# Editing a nanobody against a DUF2442 protein

The target was a small DUF2442 domain-containing protein from Gammaproteobacteria. Its site consisted mainly of strands and adjoining loops, bordered by a short stretch of helix.

Target sequence: MIKIIRIEPLEGKLLRLYFSDASHGDYDLQPLIARHTELVQPLTDDNYFKRCYLELGALCWPNGLELSPANIHRKLAERQLLRYEEKVA

Starting nanobody: EVQLVESGGGVVQPGRSLRLSCAASGFTISDYSMHWVRQAPGKGLEWIGNIRPSGYTRYNPSLKSLVTISRDDSTNTLYLQMNSLRAEDTAIYYCARRSRYNEKLDYWGKGTLVTVSS

Predicted complex (target, then binder):
């Protein structure tokens, strides 16, 4: 089961997400925010955006927005944005 | 400086109820997942439950009917309500904060002792 194990906020609406399969990718929340739904509207404020947190491996915000780690991982993979930790010699 | 201070412990008779408090300073309690954990004499840590920033709670299934976690954002205080106390509830009770960006409990209080004895 894919879980997020660490969040690293970057510039803008980008979050670097580290996954339980030793992959990571930069997930851009701007397309989700642009849908203008009630739960995502607060994310337009940068201070609120950075109040994201992990709960049981899912990406959450205080208003109850919860994003599936498996869905995010799939989206990043489909766009070739996942980087897997490589063995370094 | 992040601090967590538990209070409300003491000696209580079996069958009674008790409410523990955890006063938080140096951070806003509603920004973090806050946990209660206990340790009975000679035993390991036992997770009781948490309240997440959204206000949703989750409990250890073995304790679910006996405990309630809440918080008061205006006083920055976490609560644990315990009902129908028994001798096996004798323990040191800790509040702890989970880091926002990973899964670690990064700050703990010193604990408050609850002794259930007749």
């Amino acid at each position: 089961m894919i879980k997020i194990i660490r969040i690293e906020p970057l510039e803008g609406k980008l979050l670097r997400l580290y996954f339980s399969d030793a992959s990571h990718g930069d997930y851009d929340l701007q397309p989700l925010i642009a849908r203008h739904t009630e739960l995502v509207q607060p994310l337009t404020d940068d201070n609120y955006f950075k109040r994201c947190y992990l709960e049981l491996g899912a990406l959450c915000w205080p208003n109850g927005l919860e994003l599936s780690p498996a869905n995010i991982h799939r989206k990043l993979a489909e766009r070739q944005l996942l980087r897997y930790e490589e063995k370094v010699a | 400086e992040v601090q967590l201070v538990e209070s409300g412990g003491g000696v209580v008779q079996p069958g009674r109820s008790l409410r523990l408090s955890c006063a938080a300073s140096g951070f806003t309690i509603s920004d973090y997942s806050m946990h209660w954990v206990r340790q009975a004499p000679g035993k390991g840590l036992e997770w009781i439950g948490n309240i997440r920033p959204s206000g949703y709670t989750r409990y250890n299934p073995s304790l679910k009917s006996l405990v309630t976690i809440s918080r008061d954002d205006s006083t920055n205080t976490l609560y644990l309500q315990m009902n129908s106390l028994r001798a096996e509830d004798t323990a040191i009770y800790y509040c702890a904060r989970r880091s926002r960006y990973n899964e670690k409990l990064d700050y703990w209080g010193k604990g408050t002792l609850v002794t259930v004895s007749s």

All structures were computed, and each edit's effect was inferred from the predicted interface rather than measured. Residues are numbered sequentially along each chain, not by an antibody scheme.

In the starting model, the binder's CDR1 reached target Arg51, while CDR2 lay against target Tyr53, Glu55, Leu56, Pro62 and Glu66. CDR3 ran along target Lys50 to Glu55 and extended to Ile7 and Pro9. This design was the first lead, and each step was built on and compared with the current lead.

## Step 1: S33R

S33R, in CDR1, made the modelled interaction far weaker. Binder Ser33 had only grazed target Glu55. Arginine could in principle pair with that acid, but the variant had no reliable placement, perhaps because the long side chain lacked room.

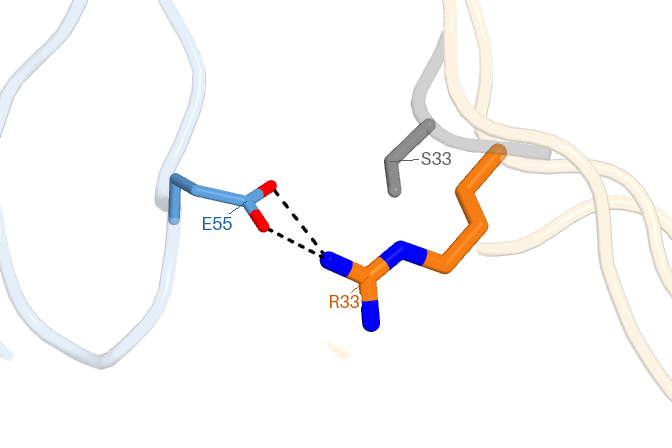
S33R beside target Glu55, with the old side chain gray, the new one orange and target residues blue. In every panel, a dashed line is a polar contact in that particular model; some don't hold up in repeat predictions, and the text doesn't count them.

## Step 2: S30W, S33W, R100Y

Together, S30W, S33W and R100Y were predicted to be very harmful. The two CDR1 serines had sat at the fringe of target Arg51 and Glu55, while binder Arg100 in CDR3 had rested against target Arg51, Cys52 and Tyr53. Crowding by the new rings was plausible, but no dependable complex emerged to show it.

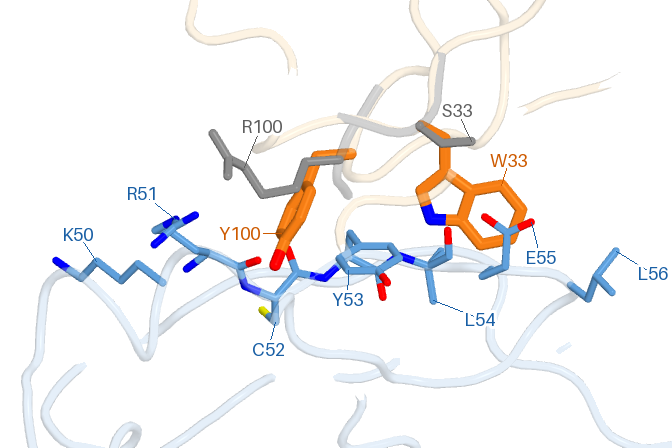
R100Y and S33W overlaid on the earlier pose, with target Lys50 to Leu56.

## Step 3: S30T, R52Y, Y101A

With S30T, R52Y and Y101A, predicted binding was far weaker. Binder Arg52 had formed a salt bridge with target Glu66, and binder Tyr101 had nestled against target Ile7, Pro9 and Cys52. The charge and the ring went together and the pose became uncertain, so their costs could not be separated.

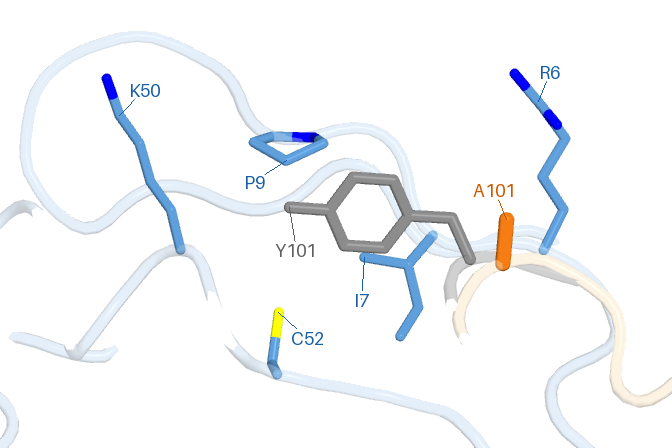
Y101A near target Ile7, Pro9, Lys50 and Cys52.

## Step 4: S54N, R98E

The variant carrying S54N and R98E was predicted to bind more weakly. Binder Asn54 settled against target Pro62. In CDR3, Arg98 had hydrogen-bonded to the backbone of target Leu54 and paired with target Glu55; Glu98 did neither and put one acid near another. That repulsion may have outweighed new hydrogen bonds from binder Glu103 to the target backbone.

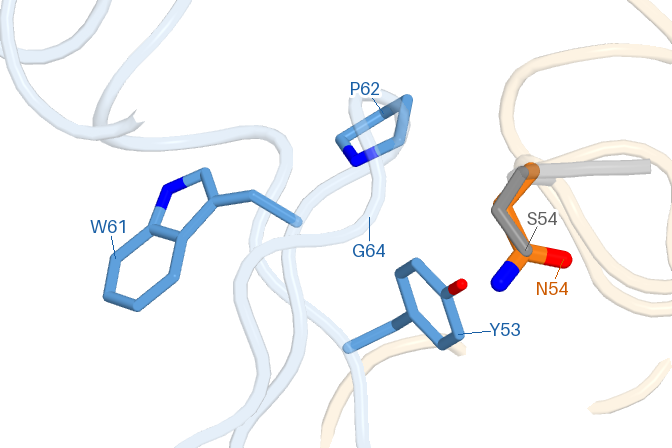
S54N with target Tyr53, Trp61, Pro62 and Gly64.

## Step 5: T28S, R98E, R100L

The modelled interaction got much weaker after T28S, R98E and R100L. Binder Thr28 had made no steady contact, so the CDR3 edits were the likelier causes: an acid again faced target Glu55, and position 100 lost its polar end. Without a trustworthy pose, this remained an inference.

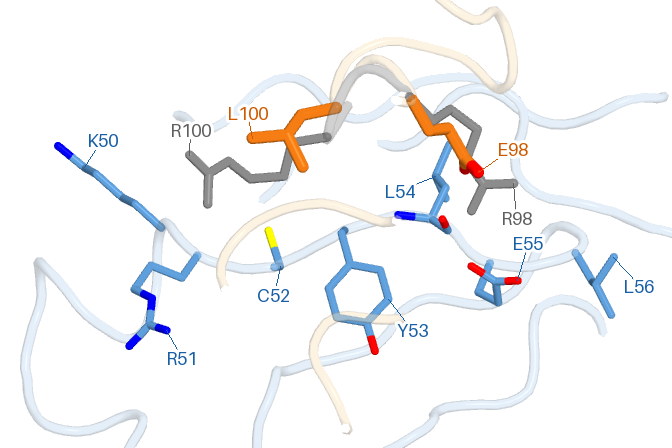
R100L and R98E overlaid on the earlier pose, with target Lys50 to Leu56.

## Step 6: S33T, N50L, R98Q

S33T, N50L and R98Q were predicted to be strongly harmful as a set. Binder Leu50 could not keep the hydrogen bond that Asn50 had made to target Glu55. Binder Gln98 held the backbone of target Leu54 but gave up the Glu55 salt bridge, and binder Thr33 made only glancing contact. Leaving the target acid with fewer polar partners may have cost more than binder Glu103 gained along target Leu54 to Leu56.

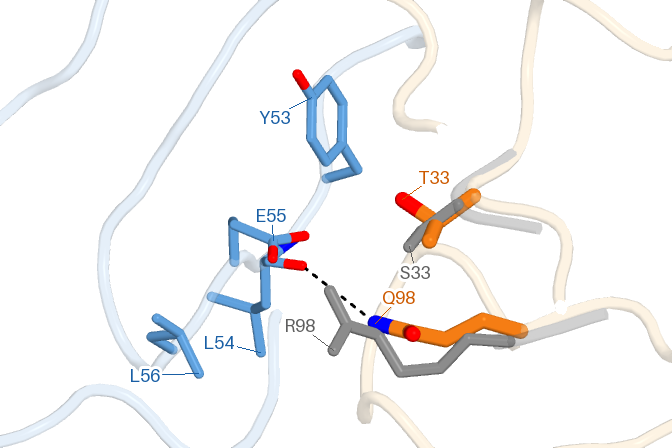
R98Q and S33T beside target Tyr53 to Leu56.

## Step 7: D31W, R100W, Y101V

Predicted binding fell sharply with D31W, R100W and Y101V. The edits removed the acid that had paired with target Arg51, added bulk nearby and replaced the ring against target Ile7 and Pro9. The nanobody found no convincing position, and any of these changes could have contributed.

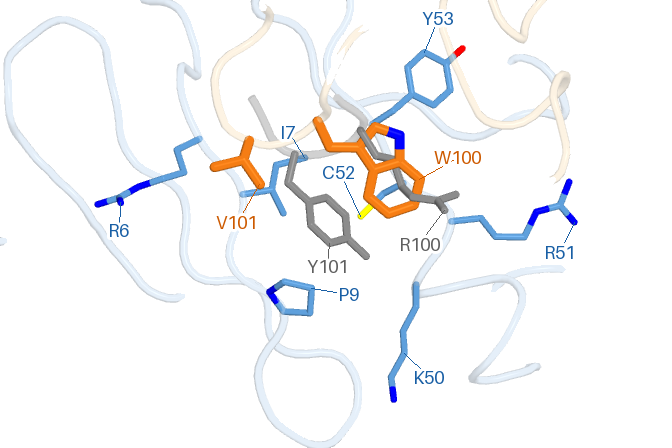
R100W and Y101V with target Ile7, Pro9 and Lys50 to Tyr53.

## Step 8: D31Q, R100Q

D31Q and R100Q made the modelled interaction stronger, and the variant became the current lead. Binder Arg100 had held its positive charge close to target Arg51. Neutral Gln100 hydrogen-bonded to the backbone of target Lys50 and Cys52 and stayed against Tyr53, though the main-chain bond to target Leu54 disappeared. Binder Gln31 lost the salt bridge to target Arg51. Less repulsion and an amide suited to exposed backbone were a likely explanation, but neither edit was tested alone.

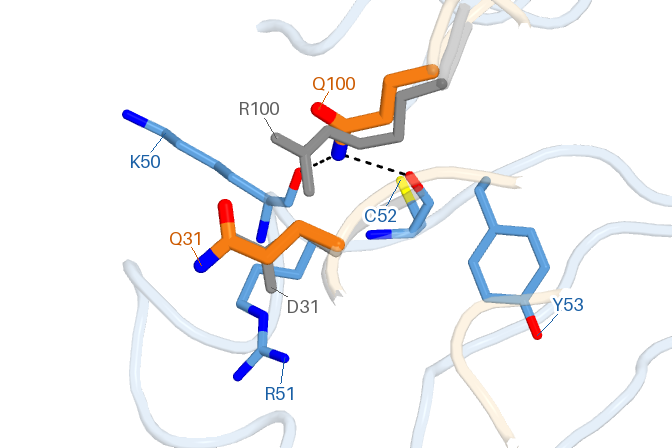
R100Q and D31Q beside target Lys50 to Tyr53.

## Step 9: Y101M

On its own, Y101M was predicted to be very harmful. Binder Tyr101 had lain against target Ile7, Pro9 and Cys52, bonded main chain to main chain with Ile7, and hydrogen-bonded to the backbone of target Lys50. Methionine is hydrophobic but has neither a flat ring nor a hydroxyl, which may be why the pose was no longer well defined.

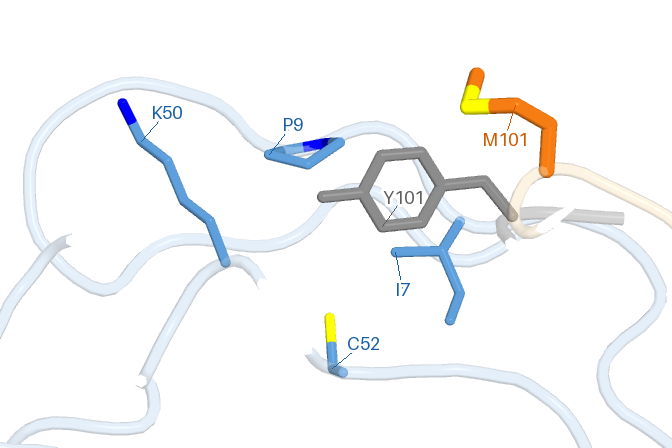
Y101M overlaid on the earlier pose, with target Ile7, Pro9, Lys50 and Cys52.

## Step 10: Y101A

Y101A also left predicted binding far weaker. No reliable complex formed, presumably because a methyl group could not span the surface between target Ile7 and Lys50. This suggested that the same edit could have been enough to explain step 3.

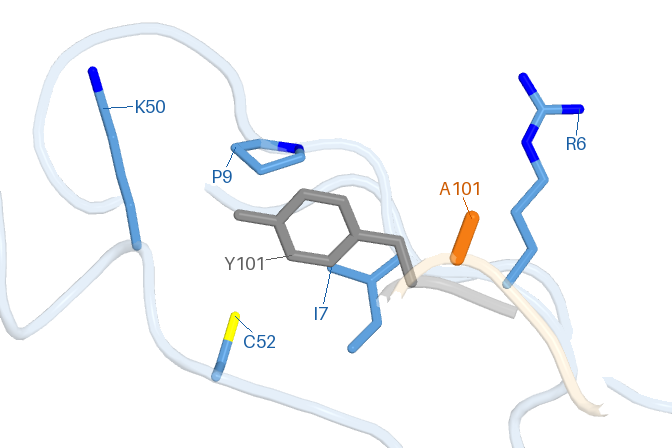
Y101A overlaid on the earlier pose, with target Ile7, Pro9, Lys50 and Cys52.

## Step 11: R52Y, P53F, Y101M

With R52Y, P53F and Y101M, the nanobody was predicted to bind far more weakly. In CDR2, Arg52 had leaned on target Tyr53 and Glu55, and Pro53 on target Tyr53 and Pro62. The placement was uncertain, as with Y101M alone, so the step showed only that the new aromatics did not compensate.

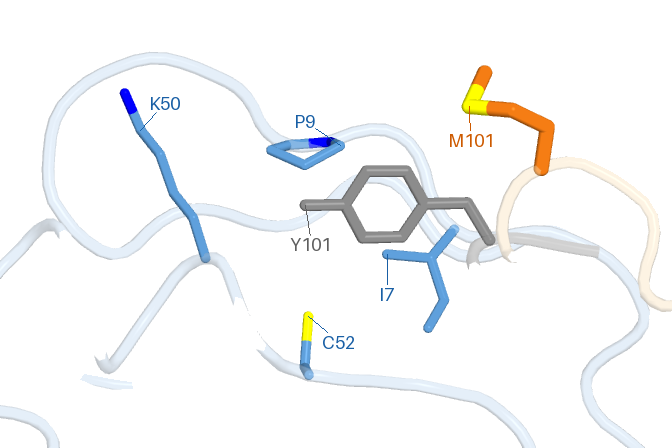
Y101M from this variant on the earlier pose, near target Ile7, Pro9, Lys50 and Cys52.

## Step 12: R58S, R98H, Y101V

R58S, R98H and Y101V greatly weakened the modelled interaction. Binder Arg58 had covered target Leu56, and binder Arg98 had engaged target Leu54 and Glu55. With no credible pose and the tyrosine also gone, little could be learned about either arginine.

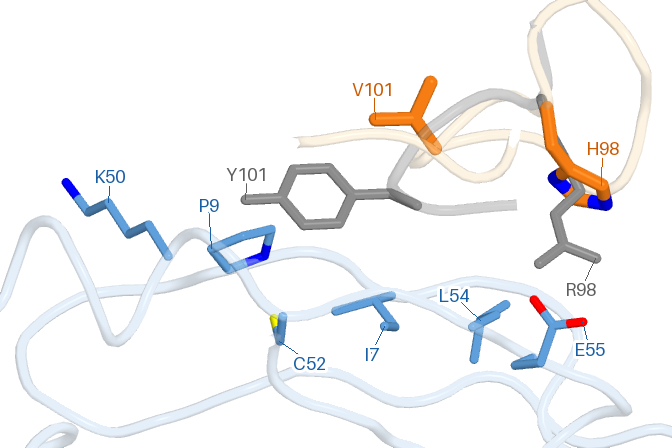
Y101V and R98H on the earlier pose, with target Ile7, Pro9, Leu54 and Glu55.

## Step 13: S33T, S54N, R98Q

The combination of S33T, S54N and R98Q was predicted to be helpful, and all three entered the current lead. Binder Gln98 kept the hydrogen bond to the backbone of target Leu54 without the Glu55 salt bridge. Binder Thr33 brushed target Tyr53, and binder Asn54 stayed against target Pro62. Binder Glu103 gained contact with target Leu54 and Leu56, including a bond to the Leu56 backbone, which may have offset binder Gln100 leaving target Tyr53.

Binder Asn50 also lost its hydrogen bond to target Glu55, so that loss alone seemed unlikely to explain step 6, which shared S33T and R98Q. The leucine itself, or the earlier Asp31 and Arg100 background, may have mattered there.

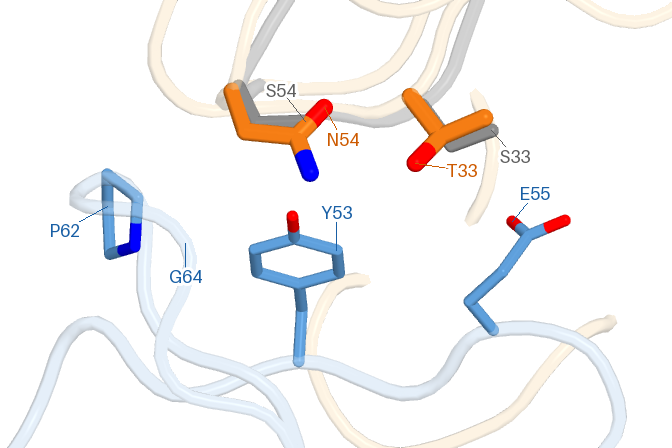
S54N and S33T with target Tyr53, Glu55, Pro62 and Gly64.

## Step 14: N102I

Predicted binding was weaker with N102I in CDR3, and the edit was dropped. Binder Asn102 had skimmed target Ile5 and Leu54, whereas isoleucine pressed against target Arg6. The contacts did not explain the decline.

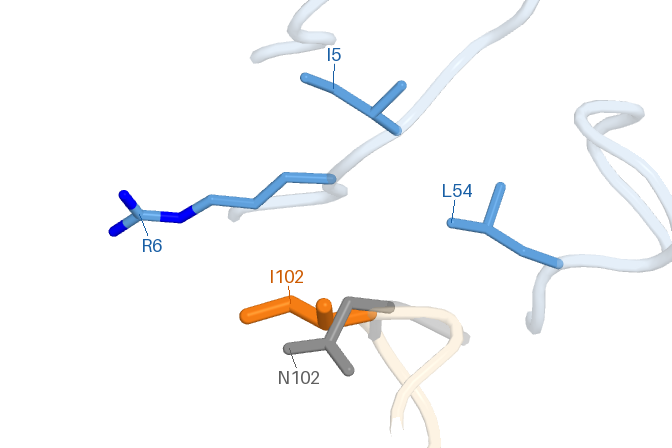
N102I near target Ile5, Arg6 and Leu54.

## Step 15: N54F, Y101I

The modelled interaction became far weaker with N54F and Y101I. A large ring replaced the small amide beside target Pro62, and a branched aliphatic group replaced binder Tyr101. The complex could not be placed reliably; steps 9 and 10 made the missing tyrosine the leading suspect.

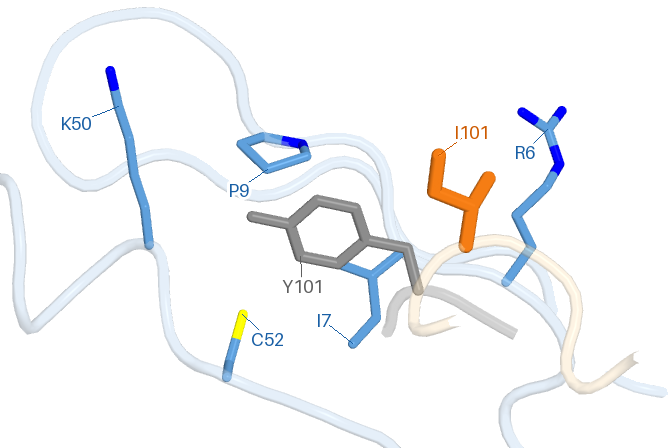
Y101I overlaid on the earlier pose, with target Ile7, Pro9, Lys50 and Cys52.

## Step 16: R52K, P53V, Y101W

R52K, P53V and Y101W were together predicted to be very harmful. Binder Trp101 retained the contacts with target Ile7 and Pro9 but lost those with Cys52 and the Lys50 backbone, suggesting that an aromatic ring alone was insufficient. Binder Lys52 lacked the salt bridge that Arg52 made to target Glu55 in the current lead, while Val53 kept proline's partners. Binder Asn54, Arg58 and Gln98 also lost interactions, so no single edit could be blamed.

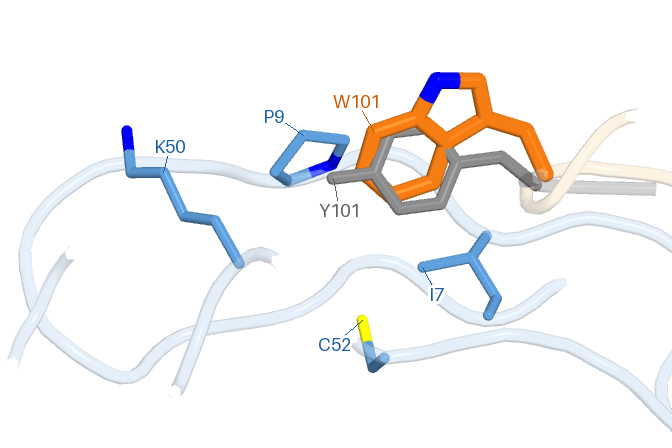
Y101W with target Ile7, Pro9, Lys50 and Cys52.

## Step 17: N54S

N54S restored the original serine, and the variant was predicted to bind more tightly, becoming the current lead. Both side chains touched target Pro62, but with serine, binder Asn50 regained its hydrogen bond to target Glu55 and binder Arg52 returned to target Tyr53. The smaller residue may have let CDR2 seat better, even as binder Glu103 drew near the like charge of target Glu55. The gain in step 13 therefore appeared to come from S33T, R98Q or both.

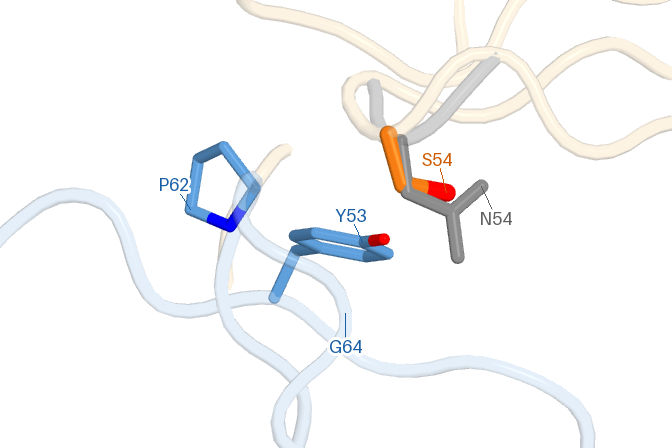
N54S beside target Tyr53, Pro62 and Gly64.

## The resulting design

The best design came from step 17 and differed from the start by D31Q, S33T, R98Q and R100Q. Its interface was modelled with confidence, and its predicted binding was far stronger than the starting nanobody's.

Final sequence: EVQLVESGGGVVQPGRSLRLSCAASGFTISQYTMHWVRQAPGKGLEWIGNIRPSGYTRYNPSLKSLVTISRDDSTNTLYLQMNSLRAEDTAIYYCARQSQYNEKLDYWGKGTLVTVSS

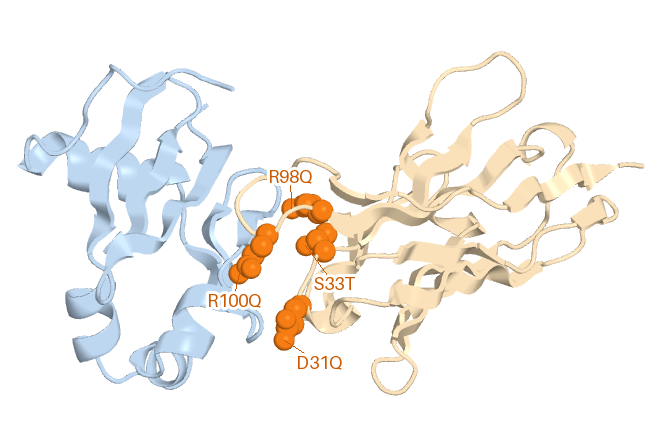
The final complex, with the target pale blue, the binder pale orange and side chains that differ from the start as orange spheres.

## What this target wants from a binder

The predictions most clearly favored tyrosine at binder position 101, lying against target Ile7, Pro9 and Cys52 and bonding to the Ile7 and Lys50 backbone. Elsewhere in CDR3, they favored polar groups that reach target backbone: Gln98 to Leu54, Gln100 to Lys50 and Cys52, and the unedited Glu103 to Leu56 and Gly57. Both glutamines arrived alongside other edits, so their separate contributions remained unknown.

In CDR2, the favored design surrounded target Glu55 with binder Asn50, Arg52 and Arg58, with Arg52 also pairing with target Glu66. Compact binder Pro53 and Ser54 met target Pro62.

Single edits argued against methionine or alanine at binder position 101, arginine at 33, isoleucine at 102 and asparagine at 54. Less directly, the predictions disfavored an acid at 98, leucine at 50, a positive charge at 100 and added aromatic bulk in CDR1 or CDR2.